Fitting an antibody Fv to a phosphonate transporter

How does an antibody grip a surface that mixes charged and greasy side chains? The target, a phosphonate transporter from Pseudomonadota (possibly just one domain of it), presents such a site, built mostly of loops. Its charges need polar partners, while its nonpolar patches need cover from water.

Target sequence: MSDVERDALPFGIVGFPADTTVQVYNATEARLSGLDRASVMGVPFFEAVAQCMNNFMVAQRFEEEPEIDDIVPYVLTLRMRPTKVRLRLLASPETARRYVLIER

Starting Fv: VH: EVQLQQSGAELVKPGASVKLSCKASGYKFTYAYMYWVKQRPGQGPEWIGEIFPYNGYTKFNEKFKSKATLTVDKSSSTAYIQLSSLTSEDSAVYYCSSLFYDGQLGKEFDYWGQGTTLTVSS VL: DVVMTQTPKFLLVSAGDRVTITCKASQSVEGYLAWYQQKPGQSPKLLIYYTSNRYTGVPDRFTGSGYGTDFTFTISAVQAEDLAVYFCQQSYSTPYTFGGGTKLEIK

Modelled complex:
């Protein structure tokens, strides 16, 4: 799926390798989070972009589980914006890039 | 304890430039945005812009884009605002503010420096 | 830019009175509205974020409500220590604009 196709989706997409540095951040997530794509690309996602997910419920799962496809109801709190979301966590041992999909 | 310690009051002449500082302590400086706010007496604050210390990314209120330059020094955990071509309209109190989330406590924190008074006088 | 129109500009009340301050946004800011308190000679302090959430340590006499363009901030029983200027701020879109302020004085 191209960046143009990702940017057209109604939900947010964040993609990162094992070190969590942001490689994918679609236009939908940038608009809804209020964080410009340019400000977050190459930044550690859980430590510096979305610290509200830097816990045992989300970030730690990517460190401990080689395969994830799970939907987690969550309250996303970015820049004082508490928002109920559904997170879809995606990881596979067969691919380097992991994903967090964010449906608001 | 989180602190944002700002530099002292400045008295400058029109046409000059000035650089104001904001030293942060008590949190991870590079992982939190730093905001700058201007407040003239009897008026509401104005958001000038923000800088992300991790990578130096900046975003500005268009009104201030040619007036203000935002920088950081990561080694000293210090943010700076440089104001150029000063006029009497630049006389104000300038605040730094940082917003960050503590993942262990599960809540957000909003901290403000004490403010720096800038007076531009001929 | 989103213009925040705050009313009233000034209130003189007695201790124990109920205070209501309103902010109107020139366009929808959804729930991204905060309220700040600024006491004389001090920097602003956050009281309410995302319309109605009290910041850490803020007494429950301070409340906020609204959505979209119309927002209300209430102090249920004013205390002498509440003497301050109060501002709303939207954080929906940059620049993150503030209201003009409401000066609260207690007789």

All structures and binding changes here are computed, with nothing measured in the lab. Binder residues carry H: or L: for the heavy or light chain and are numbered sequentially along each chain, not by an antibody scheme. Residues without a prefix belong to the target.

At the start, CDR-H1 and CDR-H2 cover a stretch from L35 to Q51, while CDR-H3 and the light chain meet the loop from T77 to P82. Each round mutates the running best, initially the starting Fv, and is compared with it.

Round 1. H:Y33F/L:Y50G changes a CDR-H1 tyrosine that packs on L35 and hydrogen-bonds to S39, and a CDR-L2 tyrosine that rests on P82. With these mutations, the predicted affinity falls. The binder sits differently, and neither new residue keeps a steady contact. Losing a hydroxyl on one side and a whole ring on the other could each contribute.

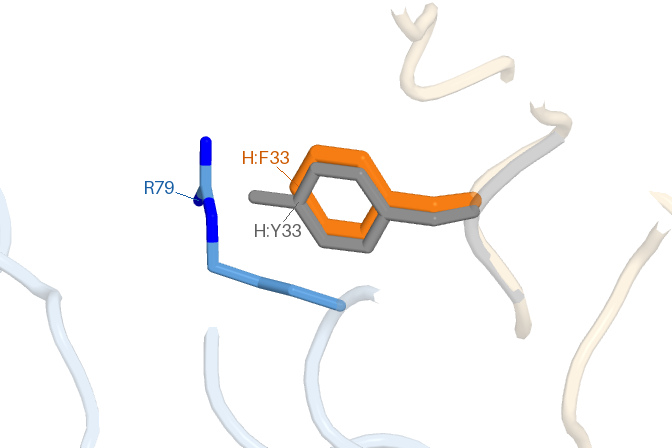
H:Y33F near R79, with the old binder laid onto the new pose; the old side chain is gray, the new one orange and the target's residues blue. These views use one predicted model apiece and draw its polar contacts as dashes; the text follows the consensus of the predictions, so the two can differ.

Round 2. H:G56D/L:S91L alters a CDR-H2 glycine with no steady contact and a CDR-L3 serine whose backbone hydrogen-bonds to R81. My guess from the model is that the pair strengthens binding, and it enters the running best. H:D56 makes no steady contact either, L:L91 keeps the backbone bond, and H:E108 gains packing on L78. The mutated residues' own contacts do not explain the gain.

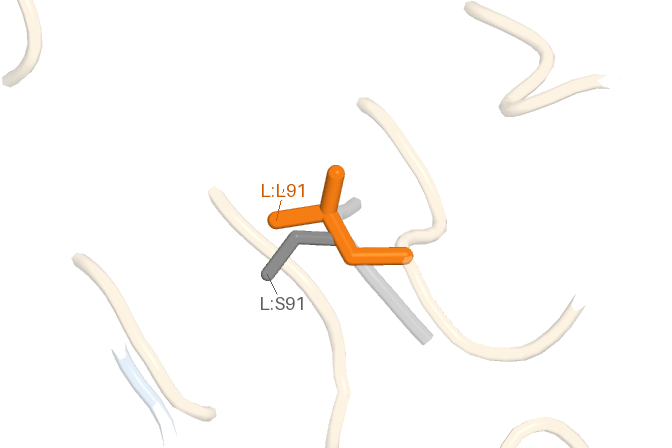
L:S91L, with no target residue close enough to be drawn.

Round 3. H:F52E/L:N53D puts acids in place of a CDR-H2 phenylalanine that packs on V43 and a CDR-L2 asparagine that grazes P82. This variant loses much of its predicted affinity. In an altered pose, H:E52 hydrogen-bonds to Q51 and L:D53 lies against K84. A carboxylate is poor cover for valine, which may be why the original arrangement gives way.

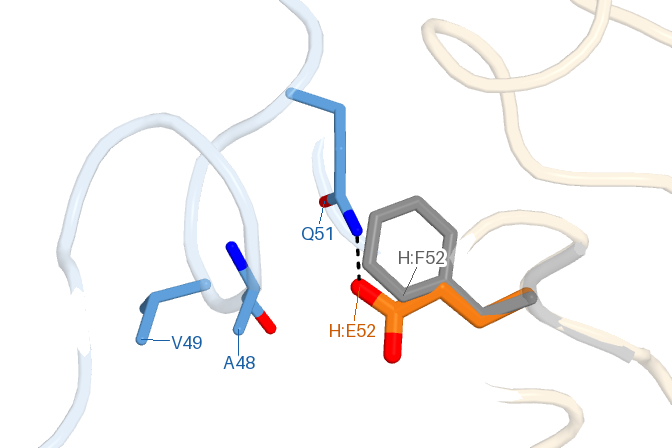
H:F52E with A48, V49 and Q51, the old binder laid onto the new pose.

Round 4. H:L99K/L:N53F replaces a CDR-H3 leucine that packs on R79 and M80, along with the asparagine at the edge of P82. Note on this pair: modelled binding goes down. H:K99 keeps only M80, and L:F53 merely skims P82. H:E108 loses its hold on L78 and R79, although it and H:Y101 gain contacts with T77. A positive charge introduced near R79 is the likelier cause.

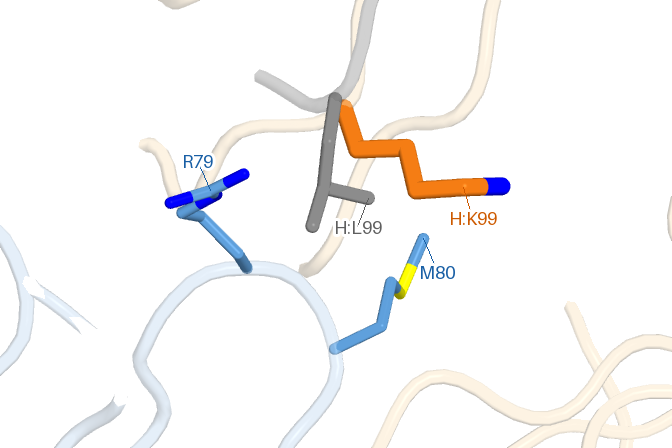
H:L99K with R79 and M80.

Round 5. H:N55Y/L:Y49F changes a CDR-H2 asparagine that hydrogen-bonds to the S39 backbone and a framework tyrosine that packs on M80 and P82. With these mutations, the expected affinity falls steeply. The model cannot place the binder reliably, so there are no new contacts to read. A bulky ring may not fit where the small amide meets the backbone.

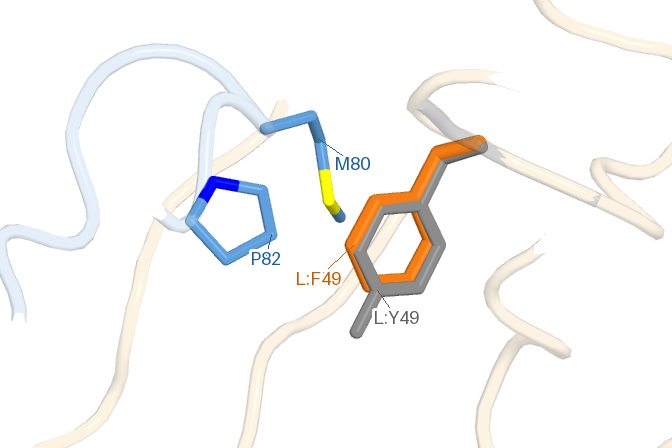
L:Y49F with M80 and P82, the variant laid onto the earlier design's pose.

Round 6. H:Y57P/L:Y92E removes a CDR-H2 tyrosine that hydrogen-bonds to D36 and packs on D36, A38 and S39, plus a CDR-L3 tyrosine that brushes R81. My guess, going by the prediction, is that this greatly weakens binding. The pose changes, leaving H:P57 without steady contact, while the L:E92 backbone bonds to R81. Proline offers neither the reach nor the hydroxyl of tyrosine, and it may also distort the loop.

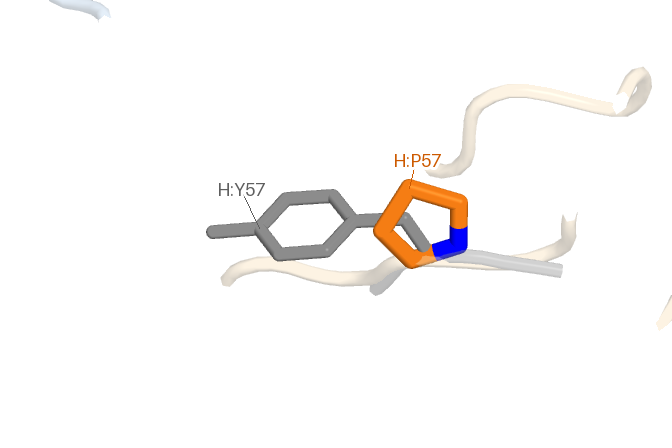
H:Y57P, the old binder laid onto the new pose, with no target residue close enough to be drawn.

Round 7. L:Y32F/L:Y96R changes a CDR-L1 tyrosine that packs on R81 and a CDR-L3 tyrosine that now only skims G34, R79 and R81. The variant roughly keeps its predicted affinity and is not carried forward. L:F32 still packs on R81, so the hydroxyl seems dispensable. L:R96 brings a like charge close to R79 at no evident net cost. Elsewhere, H:Y33 gains packing on R79 and H:E108 lets go of L78.

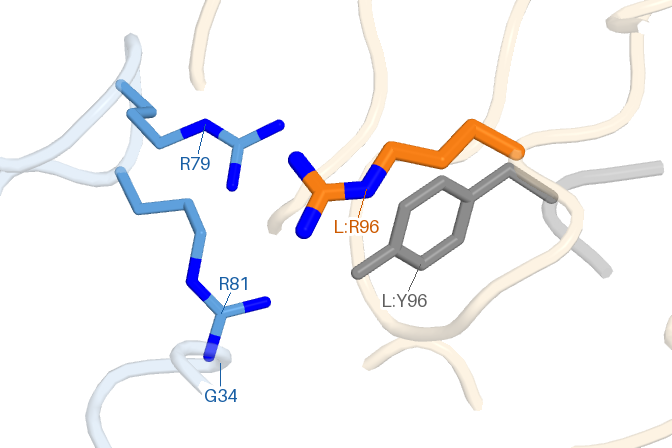
L:Y96R with G34, R79 and R81.

Round 8. H:N55Y/L:Y49E returns to the asparagine bonded to the S39 backbone and the tyrosine on M80 and P82. Note on this combination: computed binding goes far down. Again no trustworthy pose emerges. The tyrosine at H:55, shared with round 5, is a suspect, but an acid is also an unlikely match for methionine and proline.

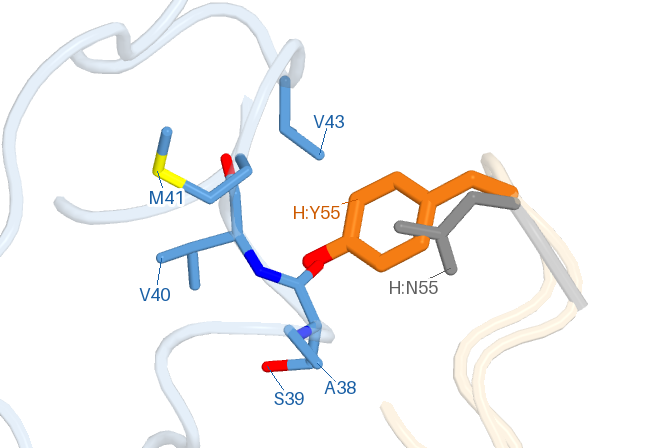
H:N55Y with A38, S39, V40, M41 and V43, the variant laid onto the earlier design's pose.

Round 9. H:D110S/L:Y96F alters a CDR-H3 aspartate at the fringe of M80 and the tyrosine that skims G34, R79 and R81. With these mutations, the predicted affinity stays about where it was, and the running best stands. H:S110 remains marginal, L:F96 packs on R79, and the L:Y92 backbone bonds to R81. Neither the acid nor the hydroxyl appears essential.

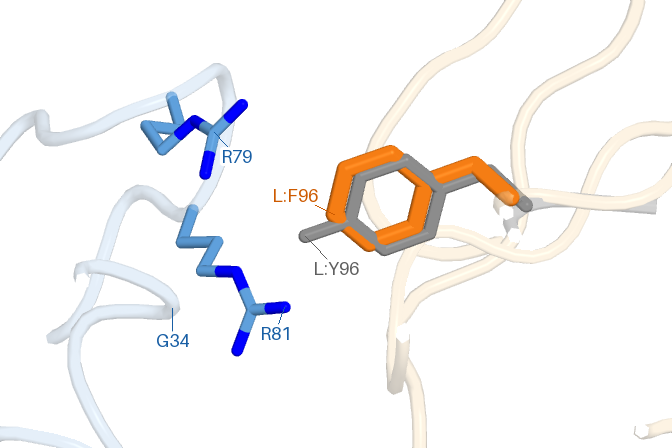
L:Y96F with G34, R79 and R81.

Round 10. H:N55I/L:Y49F again replaces the amide bonded to the S39 backbone and the tyrosine covering M80 and P82. My model-based guess is that this weakens binding sharply. H:I55 packs on S39 and V43 without the hydrogen bond, and H:Y31 loses its bond to E47. Since L:F49 keeps both packing partners, the lost asparagine is the stronger suspect, though it is never changed alone.

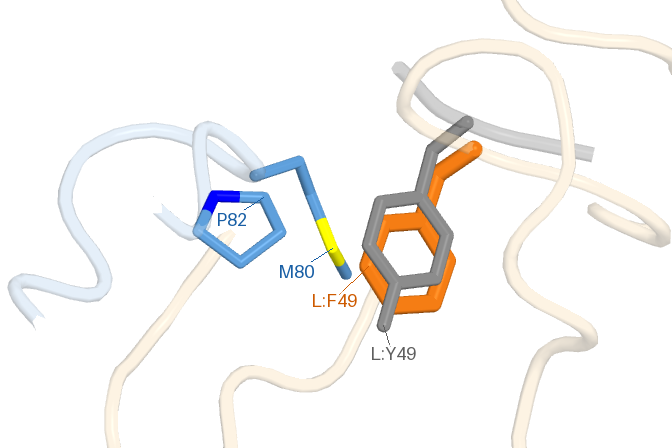
L:Y49F with M80 and P82.

Round 11. H:Y57N/L:T51A changes the tyrosine lying across D36, A38 and S39, and a CDR-L2 threonine with no steady contact. The variant suffers a large loss of predicted affinity. The binder settles into another pose, where neither new residue holds the target. Asparagine can hydrogen-bond, but it is probably too short and small to stand in for the ring.

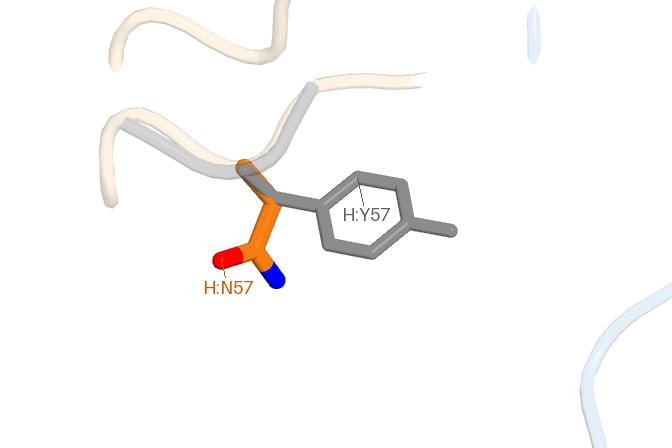
H:Y57N, the old binder laid onto the new pose, with no target residue close enough to be drawn.

Round 12. H:G103Q/L:Y32N replaces a CDR-H3 glycine without steady contact and the tyrosine packed on R81. Note on these two: modelled binding goes up, and both join the running best. L:N32 packs on R81 and adds a hydrogen bond, while H:Q103 lightly reaches Q51 and N54. L:Y50 also gains R81, and H:E108 loses L78. An amide oxygen suits arginine's hydrogen-bond donors, though either mutation could supply the gain.

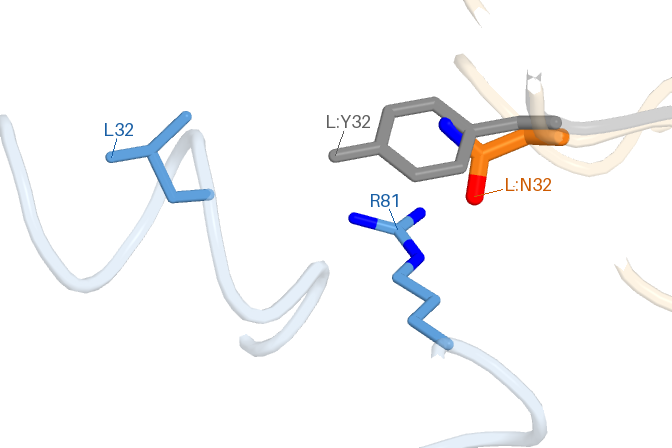
L:Y32N with the target's L32 and R81.

Round 13. H:Y33L/H:Y101K changes the tyrosine on L35 and S39, and a CDR-H3 tyrosine that packs on Q51 and C52. With these mutations, the computed affinity falls a long way. H:L33 loses both partners and only grazes R79, while H:K101 still lies on Q51 and C52. Leucine probably lacks the necessary reach, and lysine may pay a price for moving its charge out of water.

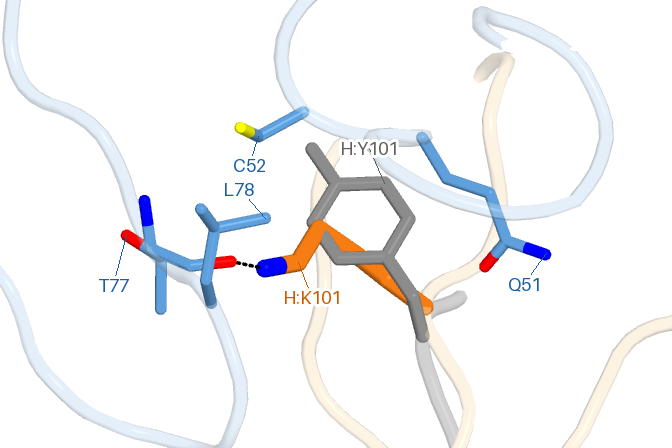
H:Y101K with Q51, C52, T77 and L78.

Round 14. H:F109G/L:L91F alters a CDR-H3 phenylalanine that just brushes M80 and the leucine whose backbone bonds to R81. My guess from the prediction is that this weakens binding. Both contacts persist, H:E108 regains L78, and the L:Y92 backbone bonds to R81, so the contacts do not account for the loss. Glycine might loosen CDR-H3, or the new ring might crowd its neighbours.

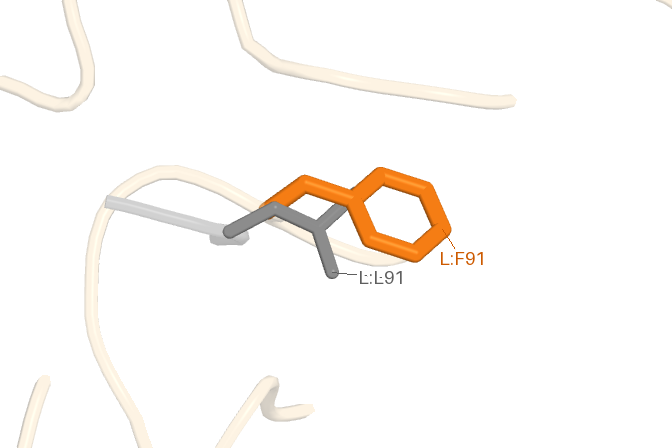
L:L91F, with no target residue close enough to be drawn.

Round 15. H:Y57M/H:Y101N replaces the tyrosine on D36, A38 and S39 and the one on Q51 and C52. This variant loses a great deal of predicted affinity. H:M57 keeps A38 and S39 but gives up D36, and H:N101 scarcely reaches its partners. H:E108 loses R79, although H:Y31 gains a backbone bond to Q51. Thinner coverage of two patches at once plausibly explains the drop.

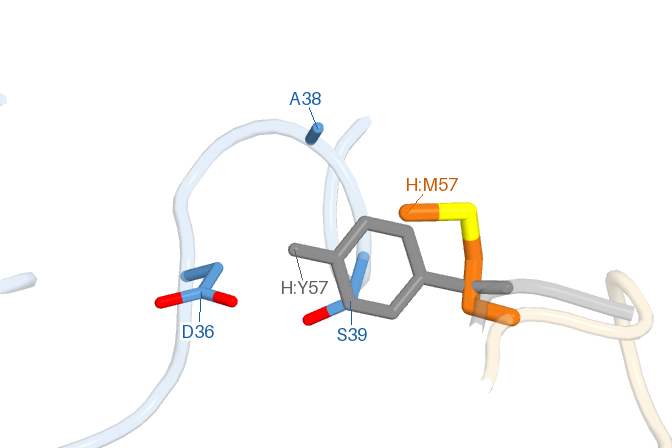
H:Y57M with D36, A38 and S39.

Round 16. H:Y33W/H:D110L changes the tyrosine that packs on L35 and bonds to S39, and the aspartate bordering M80. Note on this pair: predicted binding goes up, and the running best takes both. H:W33 packs on L35 and S39, while H:L110 stays peripheral. H:Y31 gains a backbone bond to Q51, and H:Y35 loses its bond to R79. The broad indole may cover a patch that phenylalanine and leucine do not hold, but H:D110L could also contribute.

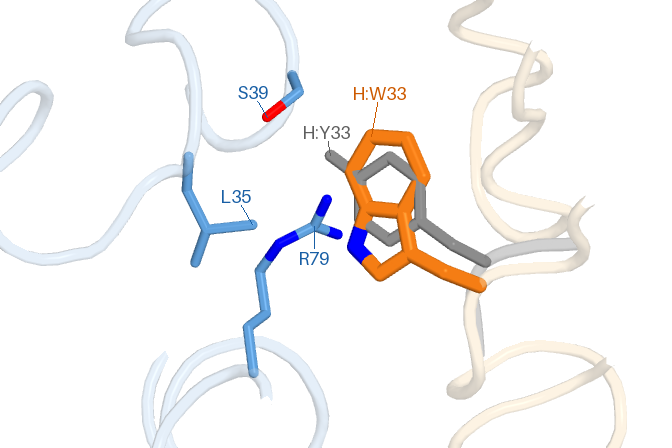
H:Y33W with L35, S39 and R79.

Round 17. H:Y54F/H:E108Y alters a CDR-H2 tyrosine on V43 and P44, and a CDR-H3 glutamate that packs along T77 to M80 and bonds to the R79 and M80 backbone. With these mutations, the expected affinity barely moves, and neither is kept. H:F54 preserves the packing, suggesting that the ring suffices. H:Y108 holds only T77 and L78, and H:Q103 loses a bond it had made to the Q51 backbone. The contacts leave unexplained why these losses cost so little.

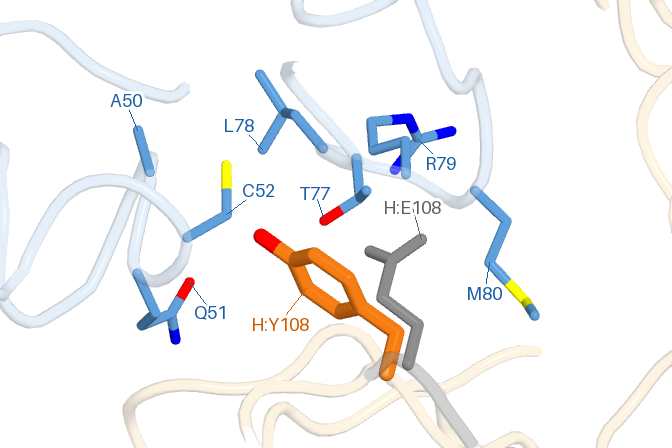
H:E108Y with A50, Q51, C52, T77, L78, R79 and M80.

Round 18. L:L91I/L:Y96A changes the leucine whose backbone bonds to R81 and the tyrosine that now hydrogen-bonds to R79. My guess from the model is that this leaves binding about unchanged, so the running best stands. L:I91 keeps the backbone bond and adds packing on R81, while L:A96 has no steady contact. The changes may offset each other, although rounds 7 and 9 also suggest that L:96 is tolerant.

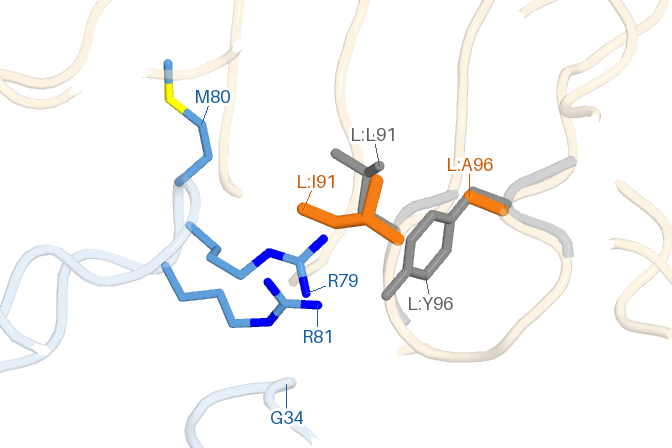
L:L91I/L:Y96A with G34, R79, M80 and R81.

The best design overall comes from round 16 and carries H:Y33W/H:G56D/H:G103Q/H:D110L/L:Y32N/L:S91L. It is predicted to bind far better than the starting Fv, with a confidently modelled interface.

Final Fv: VH: EVQLQQSGAELVKPGASVKLSCKASGYKFTYAWMYWVKQRPGQGPEWIGEIFPYNDYTKFNEKFKSKATLTVDKSSSTAYIQLSSLTSEDSAVYYCSSLFYDQQLGKEFLYWGQGTTLTVSS VL: DVVMTQTPKFLLVSAGDRVTITCKASQSVEGNLAWYQQKPGQSPKLLIYYTSNRYTGVPDRFTGSGYGTDFTFTISAVQAEDLAVYFCQQLYSTPYTFGGGTKLEIK

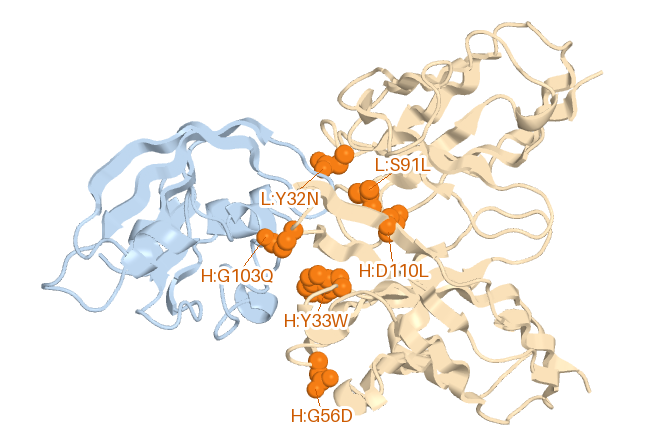
The whole final complex, with the target pale blue, the binder pale orange and the side chains that differ from the start as orange spheres.

What does this target want? Because mutations come in pairs, each position's role is an inference. Between L35 and C52, the predictions favor broad aromatic cover: tryptophan at H:33 on L35 and S39, rings at H:52 and H:54 over V43 and P44, and tyrosine at H:101 on Q51 and C52. They also favor well-placed polar groups, with asparagine at H:55 for the S39 backbone and tyrosine at H:57 for D36. H:Y31 on E47 and the H:K59 salt bridge to D36 support this face but are untested.

Along the loop from R79 to P82, the predictions favor leucine at H:99 and retaining L:Y49 and L:Y50 over M80 and P82. The arginines have polar partners: the untested H:E50 for R79, and an amide at L:32 plus the backbone of an aliphatic L:91 for R81. Glutamine at H:103 adds a bond to the Q51 backbone, while L:96, H:108 and H:110 allow more freedom.

The predictions argue against placing charges at H:52, H:99 or H:101, shrinking the rings at H:33 or H:57, and trading the H:55 amide for a bulkier, less polar side chain.